The target is protein GrpE from the Parcubacteria group, possibly a single domain of it: MDEPEIIEAELENGSPPDPIEKLNTLKEKLKAIEEEKKQYLEGWQRAKADLINSRRDEERKMSDWRGMIENQVILEFMPVLDSFEIALKHRHEPPMPEDSMRGFQLIYAQLLDTLRRLGVQPIKTKNEMFDPAFHEAIEEIETDAPSGRIIEEIQKGYRRGEVLLRPARVKVAK

The starting antibody Fv, numbered sequentially along each chain: VH: EVQLQQSGAEVVRSGASVKLSCTASGFSFTRLVIHWVKQRPEKGLEWIGWILNEWLSKYVPKFQGKATMTADTSSNTAYLQLSSLTSEDTAVYYCNAWNLESEPTPAYWGQGTLVTVSA VL: DIVMTQSQKFMSTSVGDRVSITCKASQNVGTYVAWYQQKPGQSPKLMIYSASTRYTGVPDRFTGSGSGTDFTLTISNMQSEDLADYFCQQSYSSHTTFGAGTKLELK

The two are predicted to dock like this:
């Protein structure tokens, strides 16, 4: 960190300096100081802009990081959702009592409400065409439906806003 | 009290498709299980399946491929689409609702929608 | 699937009579049985649930009984407004099923 140097005029050979020469020396010092001031101002403005940009970049990184962590935590719950769907759709022997079925349906509905509030949505598959951005084809089936039509959803997929949490696993028409 | 309003009667050609609607009011749609039931004269009542929200449904095997249940929670409406219609699909179709947050009480029924399939 | 059998499709009756409609389940369904009344051009209306509990607003002349496999809907002091089709339904399993119905007619 360089401090501005103040240069004082000295008596040369014991004589007072020429007034014109002294004035020119002071003009040169003033010009040098003004240039130094300009350089420090430009440097300060650059540092200020860098700080603003750096803070904005860090805020963006923190927001992205929070989103990634939230998505990872939500993903850990997907197997629980899968187990509920199996229990609710599976044929039981002996048959599940309707009171028990309603209890599982209620808990599932409450879980879905919580996921909705977090921005989680299931991937649409009913009456949809296969889209590799959202679906994973695990089997092609010969059928009368148009080629690429989703015939059956094997495992539900989920997204959160623009982020794919898990693709839907589907069977498609050949 | 849940109230169910079904769409109006349909006359459709054999081989076509039809989409029926059932709009719920009086309770949170996301807490209702909507059941669909087919009734033909002399054949009685046949359960088609249920749908919960927009995402989970279960069908009787007889109706898989014939029926597709969907829902739209923003409009509190459940839909039943019937494809490749034949004379056997001529029936009255009811929706009924079970409120998951009340005691296991009887389903609330819509007024029914007559579907007539012409040759 | 659990089959619900209503052995009589039609029953002739008169106002003031005592009428009993039977329903037999193909397996034990406990008390998870409901009874519905349906008049022409109308949707089914719940009368009895849990085999014997009257739904709100159902007259005392309607009585449900039974458990396991054998169930009965009894209408004492039959009224003209009670002429309808009556269906049993099991809700023991998640695949609910209905009886074929019993239609009450005037003698």
């Amino acid at each position: 960190m360089d401090e501005p140097e103040i240069i004082e005029a000295e008596l040369e050979n014991g004589s007072p300096p020429d007034p014109i020469e002294k004035l020119n020396t002071l003009k040169e010092k003033l010009k040098a100081i003004e240039e130094e001031k300009k350089q420090y101002l430009e440097g300060w403005q650059r540092a200020k802009a860098d700080l603003i940009n750096s803070r904005r970049d860090e805020e963006r990184k923190m927001s992205d990081w929070r989103g990634m962590i939230e998505n990872q935590v939500i993903l850990e719950f997907m197997p629980v959702l899968d187990s509920f769907e199996i229990a609710l759709k599976h044929r039981h022997e002996p048959p599940m009592p309707e009171d028990s079925m309603r209890g599982f349906q209620l808990i599932y509905a409450q879980l879905l409400d919580t996921l909705r509030r977090l921005g989680v949505q299931p991937i649409k598959t009913k009456n949809e065409m296969f889209d590799p951005a959202f679906h994973e084809a695990i089997e092609e089936i010969e059928t009368d439906a148009p080629s690429g039509r989703i015939i059956e959803e094997i495992q539900k997929g989920y997204r959160r806003g623009e982020v794919l949490l898990r693709p839907a696993r589907v069977k498609v028409a050949k | 009290e849940v109230q169910l309003q079904q769409s109006g009667a349909e006359v459709v050609r054999s081989g076509a498709s039809v989409k029926l609607s059932c709009t719920a009011s009086g309770f949170s749609f996301t807490r209702l299980v909507i059941h669909w039931v087919k009734q033909r004269p002399e054949k009685g009542l046949e359960w088609i399946g249920w749908i919960l929200n927009e995402w989970l449904s279960k069908y009787v095997p007889k109706f898989q491929g014939k029926a597709t249940m969907t829902a739209d929670t923003s409009s509190n409406t459940a839909y039943l689409q019937l494809s490749s219609l034949t004379s056997e699909d001529t029936a009255v179709y009811y929706c009924n609702a079970w409120n998951l947050e009340s005691e296991p009480t009887p389903a609330y029924w819509g007024q029914g929608t007559l579907v007539t399939v012409s040759a | 699937d659990i089959v619900m059998t209503q052995s009589q499709k039609f029953m002739s009756t008169s106002v003031g009579d005592r009428v009993s409609i039977t329903c037999k389940a193909s397996q034990n369904v406990g008390t998870y049985v409901a009874w519905y009344q349906q008049k022409p051009g109308q949707s089914p209306k719940l009368m009895i649930y849990s085999a014997s509990t009257r739904y709100t607003g159902v007259p005392d002349r309607f009585t449900g009984s039974g458990s396991g496999t054998d169930f009965t809907l009894t209408i004492s002091n039959m009224q003209s407004e009670d002429l309808a089709d009556y269906f049993c339904q099991q809700s023991y399993s998640s695949h609910t099923t209905f009886g074929a119905g019993t239609k009450l007619e005037l003698k």

Every structure and every effect on binding described here comes from computation, not from an experiment.

## Asparagine to glutamine in CDR-H2

Is predicted binding worse or better with VH N53Q? Better. VH Asn53 hydrogen-bonds to GrpE's Arg116. Glutamine keeps that bond, adds another to the target's Asp113 and rests against its Leu112. The extra methylene probably lets the same amide group reach further across this helix. Elsewhere, VH Leu52 picks up GrpE's Ala109, and VH Thr68 meets its Lys126. The mutation is kept.

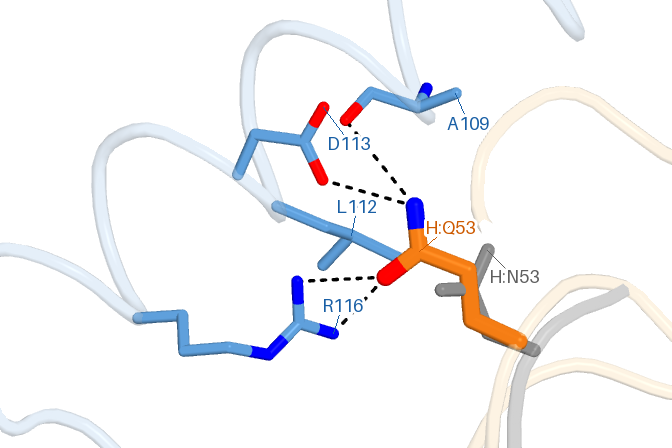
VH N53Q, with the old side chain in gray, the new one in orange, and GrpE's Ala109, Leu112, Asp113 and Arg116 in blue. The close-ups each come from a single predicted structure, whose polar contacts are dashed; the text follows the consensus of the predictions, so the two can differ.

## Histidine and alanine in CDR-H2

Does predicted binding go down after VH Q53H+L56A? Yes, a long way, and the mutant cannot be placed reliably on the target. Histidine replaces the amide that bonds to GrpE's Asp113 and Arg116, while alanine trims a leucine nestled among its Glu85, Leu88, Lys89 and Tyr108. Either loss could be responsible, and neither mutation is kept.

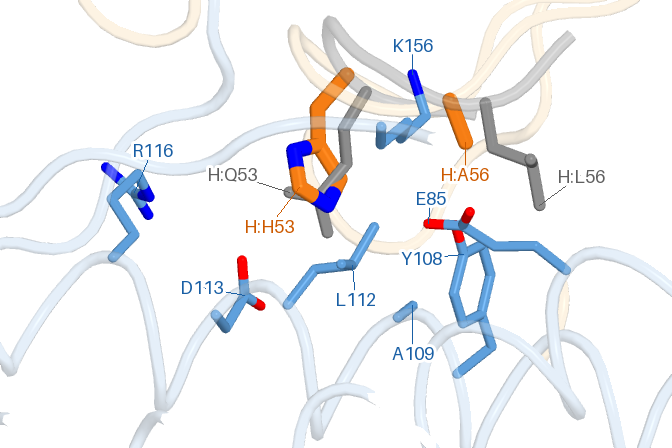
VH Q53H+L56A, with GrpE residues including Glu85, Tyr108, Asp113 and Arg116.

## Two serines in CDR-L3

How does VL S93R+S94W fare against the best design so far? It is predicted to fare worse. VL Ser93 lies against GrpE's Pro95, and VL Ser94 grazes its Met96 and Met101. Arginine and tryptophan may be too bulky so close to this target loop, though the mutant's modelled structure is too uncertain to confirm that. Both serines stay.

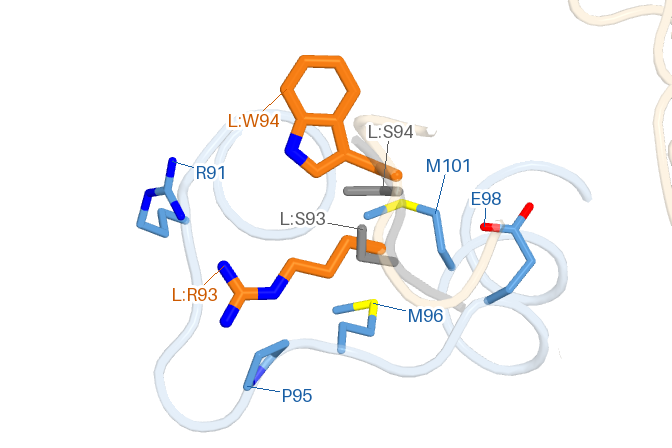
VL S93R+S94W beside GrpE's Arg91, Pro95, Met96, Glu98 and Met101.

## Positive charges on VH

What is the predicted consequence of VH Y59R+E101K? Essentially none. VH Tyr59 only brushes GrpE's Lys126, and arginine finds no lasting partner. VH Glu101 skims the target's Leu106, as does lysine, which also comes near its Arg102. Both positions seem peripheral, which would explain why even a charge reversal passes unnoticed. The pair is set aside.

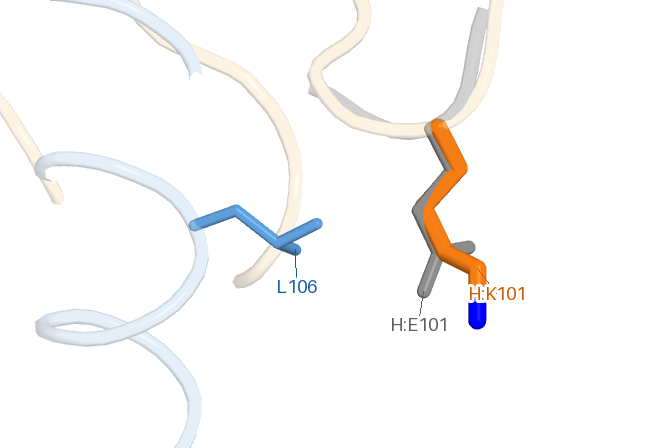
VH E101K next to GrpE's Leu106.

## Aspartate and serine in CDR-H2

Is binding expected to be worse or better with VH L52D+K58S? Far worse, with no dependable bound structure. VH Leu52 sits against GrpE's Gln105, Tyr108 and Ala109, and VH Lys58 lies along its Lys89. Burying a carboxylate against that uncharged patch of helix is a plausible cost, but this mutant cannot separate the two changes. It is dropped.

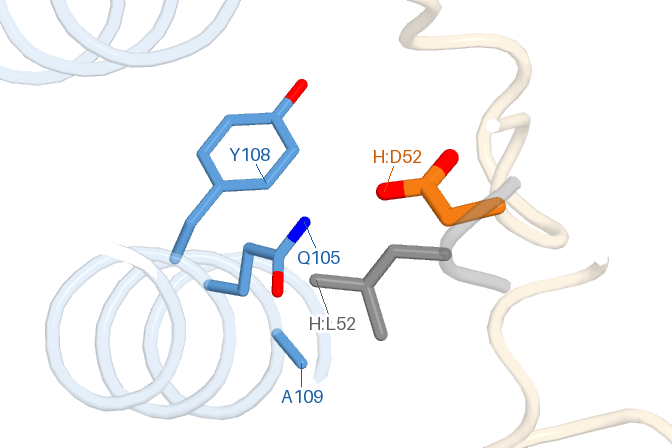
VH L52D with GrpE's Gln105, Tyr108 and Ala109.

## An isomer and a different ring

After VH L56I+W98Y, does predicted binding fall? No, it rises. VH Ile56 touches the same GrpE residues as leucine did: Glu85, Leu88, Lys89 and Tyr108. VH Trp98 leans on the target's Glu98 and Arg102, whereas tyrosine makes no consistent contact in this model. VH Trp55 also gains a contact with GrpE's Gln121.

These contacts do not clearly explain the gain, and neither mutation can claim it alone. Both are carried forward.

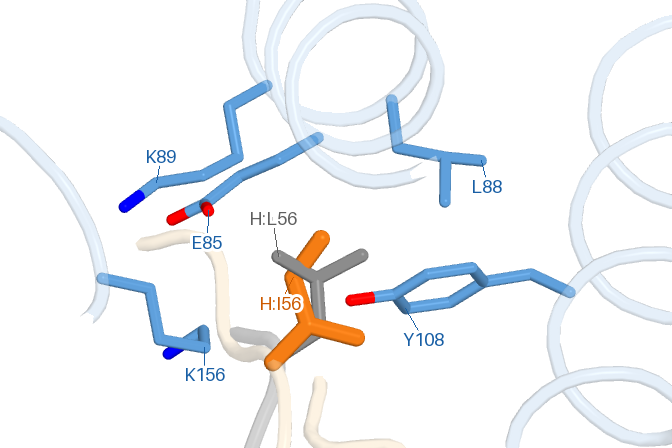
VH L56I among GrpE's Glu85, Leu88, Lys89, Tyr108 and Lys156.

## Threonine in CDR-L1

How does VL Y32T compare with the best design so far? Its predicted binding is worse. VL Tyr32 makes only glancing contact with GrpE's Pro97 and Asp99 here, and threonine loses even that, although VH Lys58 gains a hydrogen bond to the backbone of the target's Lys89. The tyrosine hydrogen-bonds to GrpE's Asp99 in the starting design, so its reach may matter more than these light contacts suggest. Tyrosine stays.

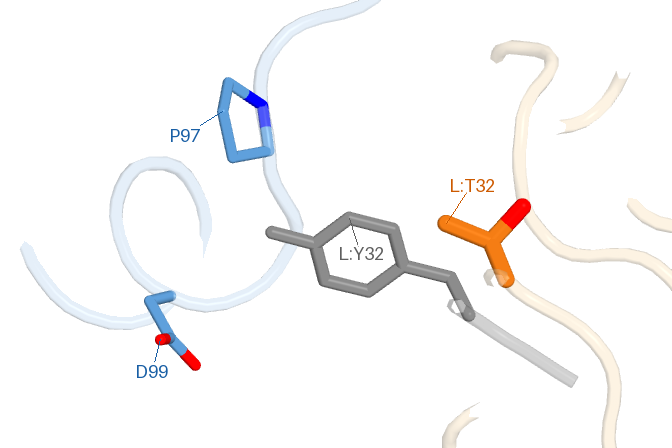
VL Y32T near GrpE's Pro97 and Asp99.

## A methyl group in CDR-H3

What does VH S102T do to predicted binding? Next to nothing. The backbone of VH Ser102 hydrogen-bonds to GrpE's Arg102, while threonine has no persistent contact. That bond appears dispensable, perhaps because other CDR-H3 backbone groups also hold the arginine. The mutation is not adopted.

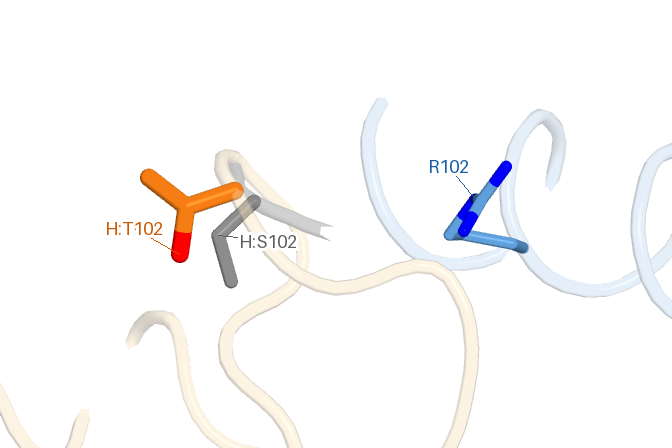
VH S102T alongside GrpE's Arg102.

## Moving a branch in CDR-H2

Is modelled binding worse or better with VH L52I? Much worse. VH Leu52 presses against GrpE's Gln105 and Ala109, and with isoleucine the complex has no trustworthy arrangement. Isoleucine is just as greasy but branches closer to the backbone, so this spot seems to depend on shape as well as hydrophobicity. Leucine is retained.

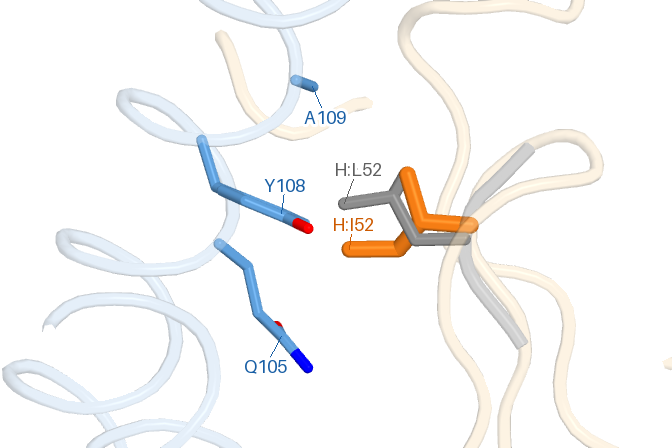
VH L52I with GrpE's Gln105, Tyr108 and Ala109.

## Valine in CDR-H2

Does VH Q53V lower predicted binding? Yes, sharply, and where the mutant would sit is unclear. VH Gln53 touches GrpE's Leu112 and hydrogen-bonds to its Asp113 and Arg116. Valine's short, nonpolar side chain cannot form those bonds, which probably accounts for the drop. Glutamine remains.

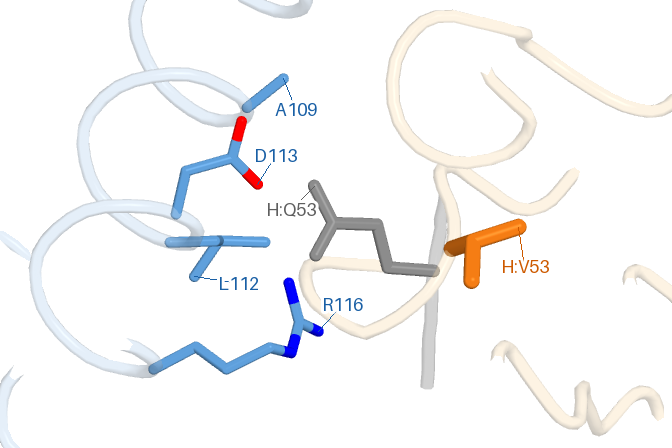
VH Q53V laid onto the earlier design's pose, with GrpE's Ala109, Leu112, Asp113 and Arg116.

## Two tyrosines in CDR-L3

How does VL H95Y+T96Y fare against the best design so far? It is predicted to fare better. VL His95 hardly reaches GrpE's Arg91, but tyrosine settles against it, and aromatic rings generally suit arginine's flat, charged end. VL Tyr96 lightly touches the target's Glu98 and Arg102, where threonine had no regular partner.

Around them, VH Lys58 bonds to the backbone of GrpE's His90 and VL Tyr32 closes on its Pro97, while VL Ser94 loses its packing against the target's Met101. The gain belongs to the pair, and both tyrosines are kept.

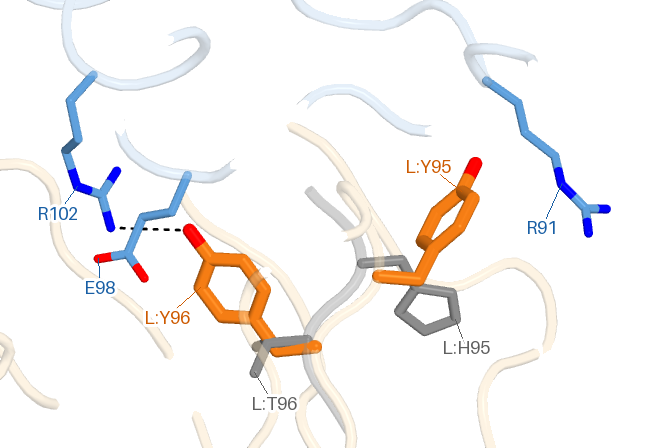
VL H95Y+T96Y with GrpE's Arg91, Glu98 and Arg102.

## A change on each chain

What is the predicted effect of VH K58S + VL S94D? Improvement. VL Ser94 only skirts GrpE's His90, Met96 and Met101. Aspartate fits against the target's Arg91 and His92, hydrogen-bonding to that histidine's side chain and backbone and to the backbone of its Met96. A compact carboxylate is well suited to accepting such bonds from a loop.

VH Ser58 gives up lysine's packing on GrpE's Lys89 and its bond to the target's His90 backbone, and bonds to the backbone of that Lys89 instead. Both mutations also make the binder less positive beside a basic stretch, which may help. Both are carried forward. Since serine is tolerated here, VH L52D looks the likelier culprit in the earlier pairing.

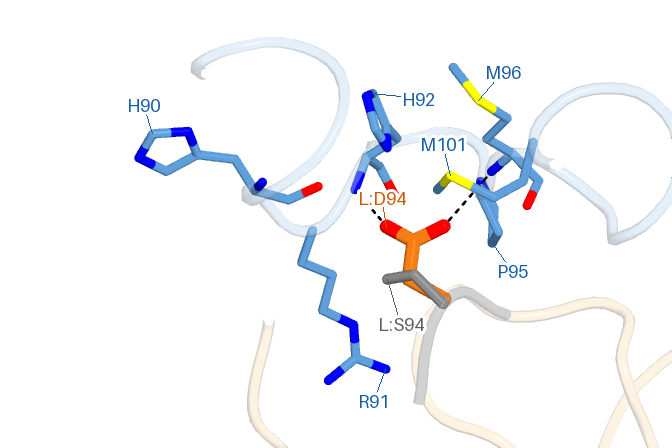
VL S94D beside GrpE's His90, Arg91, His92, Pro95, Met96 and Met101.

## Serine and histidine on VL

Is predicted binding worse or better with VL Y32S+Y95H? Worse. VL Tyr32 now lies against GrpE's Pro97 and Asp99 and hydrogen-bonds to the latter, while serine just grazes its Glu98. VL His95 still meets the target's Arg91. VL Ser91 also loses its hold on GrpE's Glu98, and VH Leu100 its packing against the target's Arg102. Together with the threonine result, this points toward VL position 32, though the two mutations are not separated. Neither is kept.

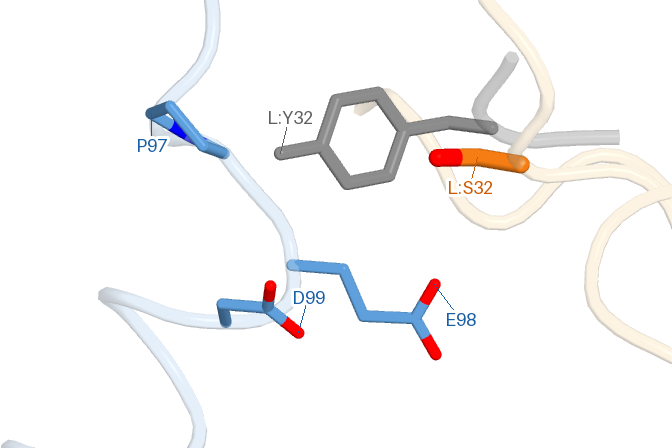
VL Y32S near GrpE's Pro97, Glu98 and Asp99.

## One glutamate in, one out

Does predicted binding go down after VH Q53E+E103S? No, it stays about level. VH Glu53 trades glutamine's hydrogen bond to GrpE's Arg116 for a salt bridge, but no longer rests on its Leu112, and these changes may cancel. VH Ser103 preserves the bond to the target's Arg102, which is made through the binder's backbone. VH Tyr98 gains a hydrogen bond to GrpE's Gln105. The pair is not adopted.

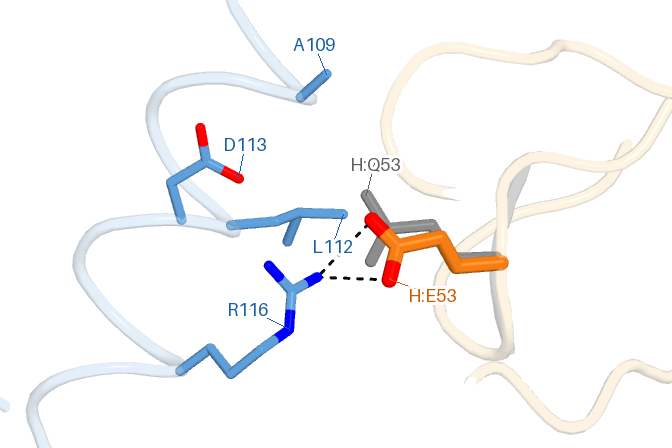
VH Q53E with GrpE's Ala109, Leu112, Asp113 and Arg116.

## What GrpE wants from a binder

The best design overall carries VH N53Q+L56I+K58S+W98Y and VL S94D+H95Y+T96Y. It is predicted to bind far better than the start, with moderate confidence in the modelled interface.

Its sequence: VH: EVQLQQSGAEVVRSGASVKLSCTASGFSFTRLVIHWVKQRPEKGLEWIGWILQEWISSYVPKFQGKATMTADTSSNTAYLQLSSLTSEDTAVYYCNAYNLESEPTPAYWGQGTLVTVSA VL: DIVMTQSQKFMSTSVGDRVSITCKASQNVGTYVAWYQQKPGQSPKLMIYSASTRYTGVPDRFTGSGSGTDFTLTISNMQSEDLADYFCQQSYSDYYTFGAGTKLELK

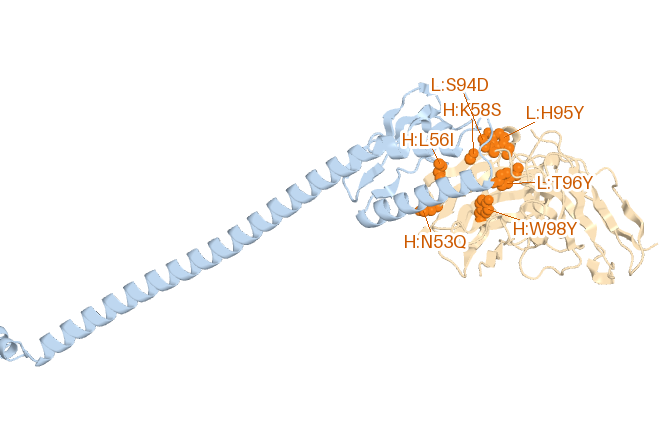
The final complex, with GrpE in pale blue, the binder in pale orange, and side chains that differ from the start as orange spheres.

Along GrpE's helix from Gln105 to Arg116, the predictions favor leucine at VH 52 and a long polar side chain at VH 53 that reaches the target's Arg116. Glutamine does this, and glutamate appears comparable in the one pairing tried. Isoleucine at VH 56 is favored together with tyrosine at VH 98, which in the final model lies against GrpE's Glu98 and Arg102.

Several unmutated residues also carry the modelled interface. VH Arg31 and Glu54 form salt bridges to GrpE's Asp113 and Arg116 respectively, VH Trp55 covers its Leu112, Leu115, Pro122 and Tyr158, and the CDR-H3 backbone holds its Arg102.

Facing GrpE's stretch from Lys89 to Asp99, the predictions favor tyrosine at VL 32, paired tyrosines at VL 95 and 96, and aspartate at VL 94 combined with serine at VH 58. They disfavor isoleucine or, probably, aspartate at VH 52, valine at VH 53, and histidine there combined with alanine at VH 56. On VL, they argue against a small side chain at 32 and a bulky pair at 93 and 94.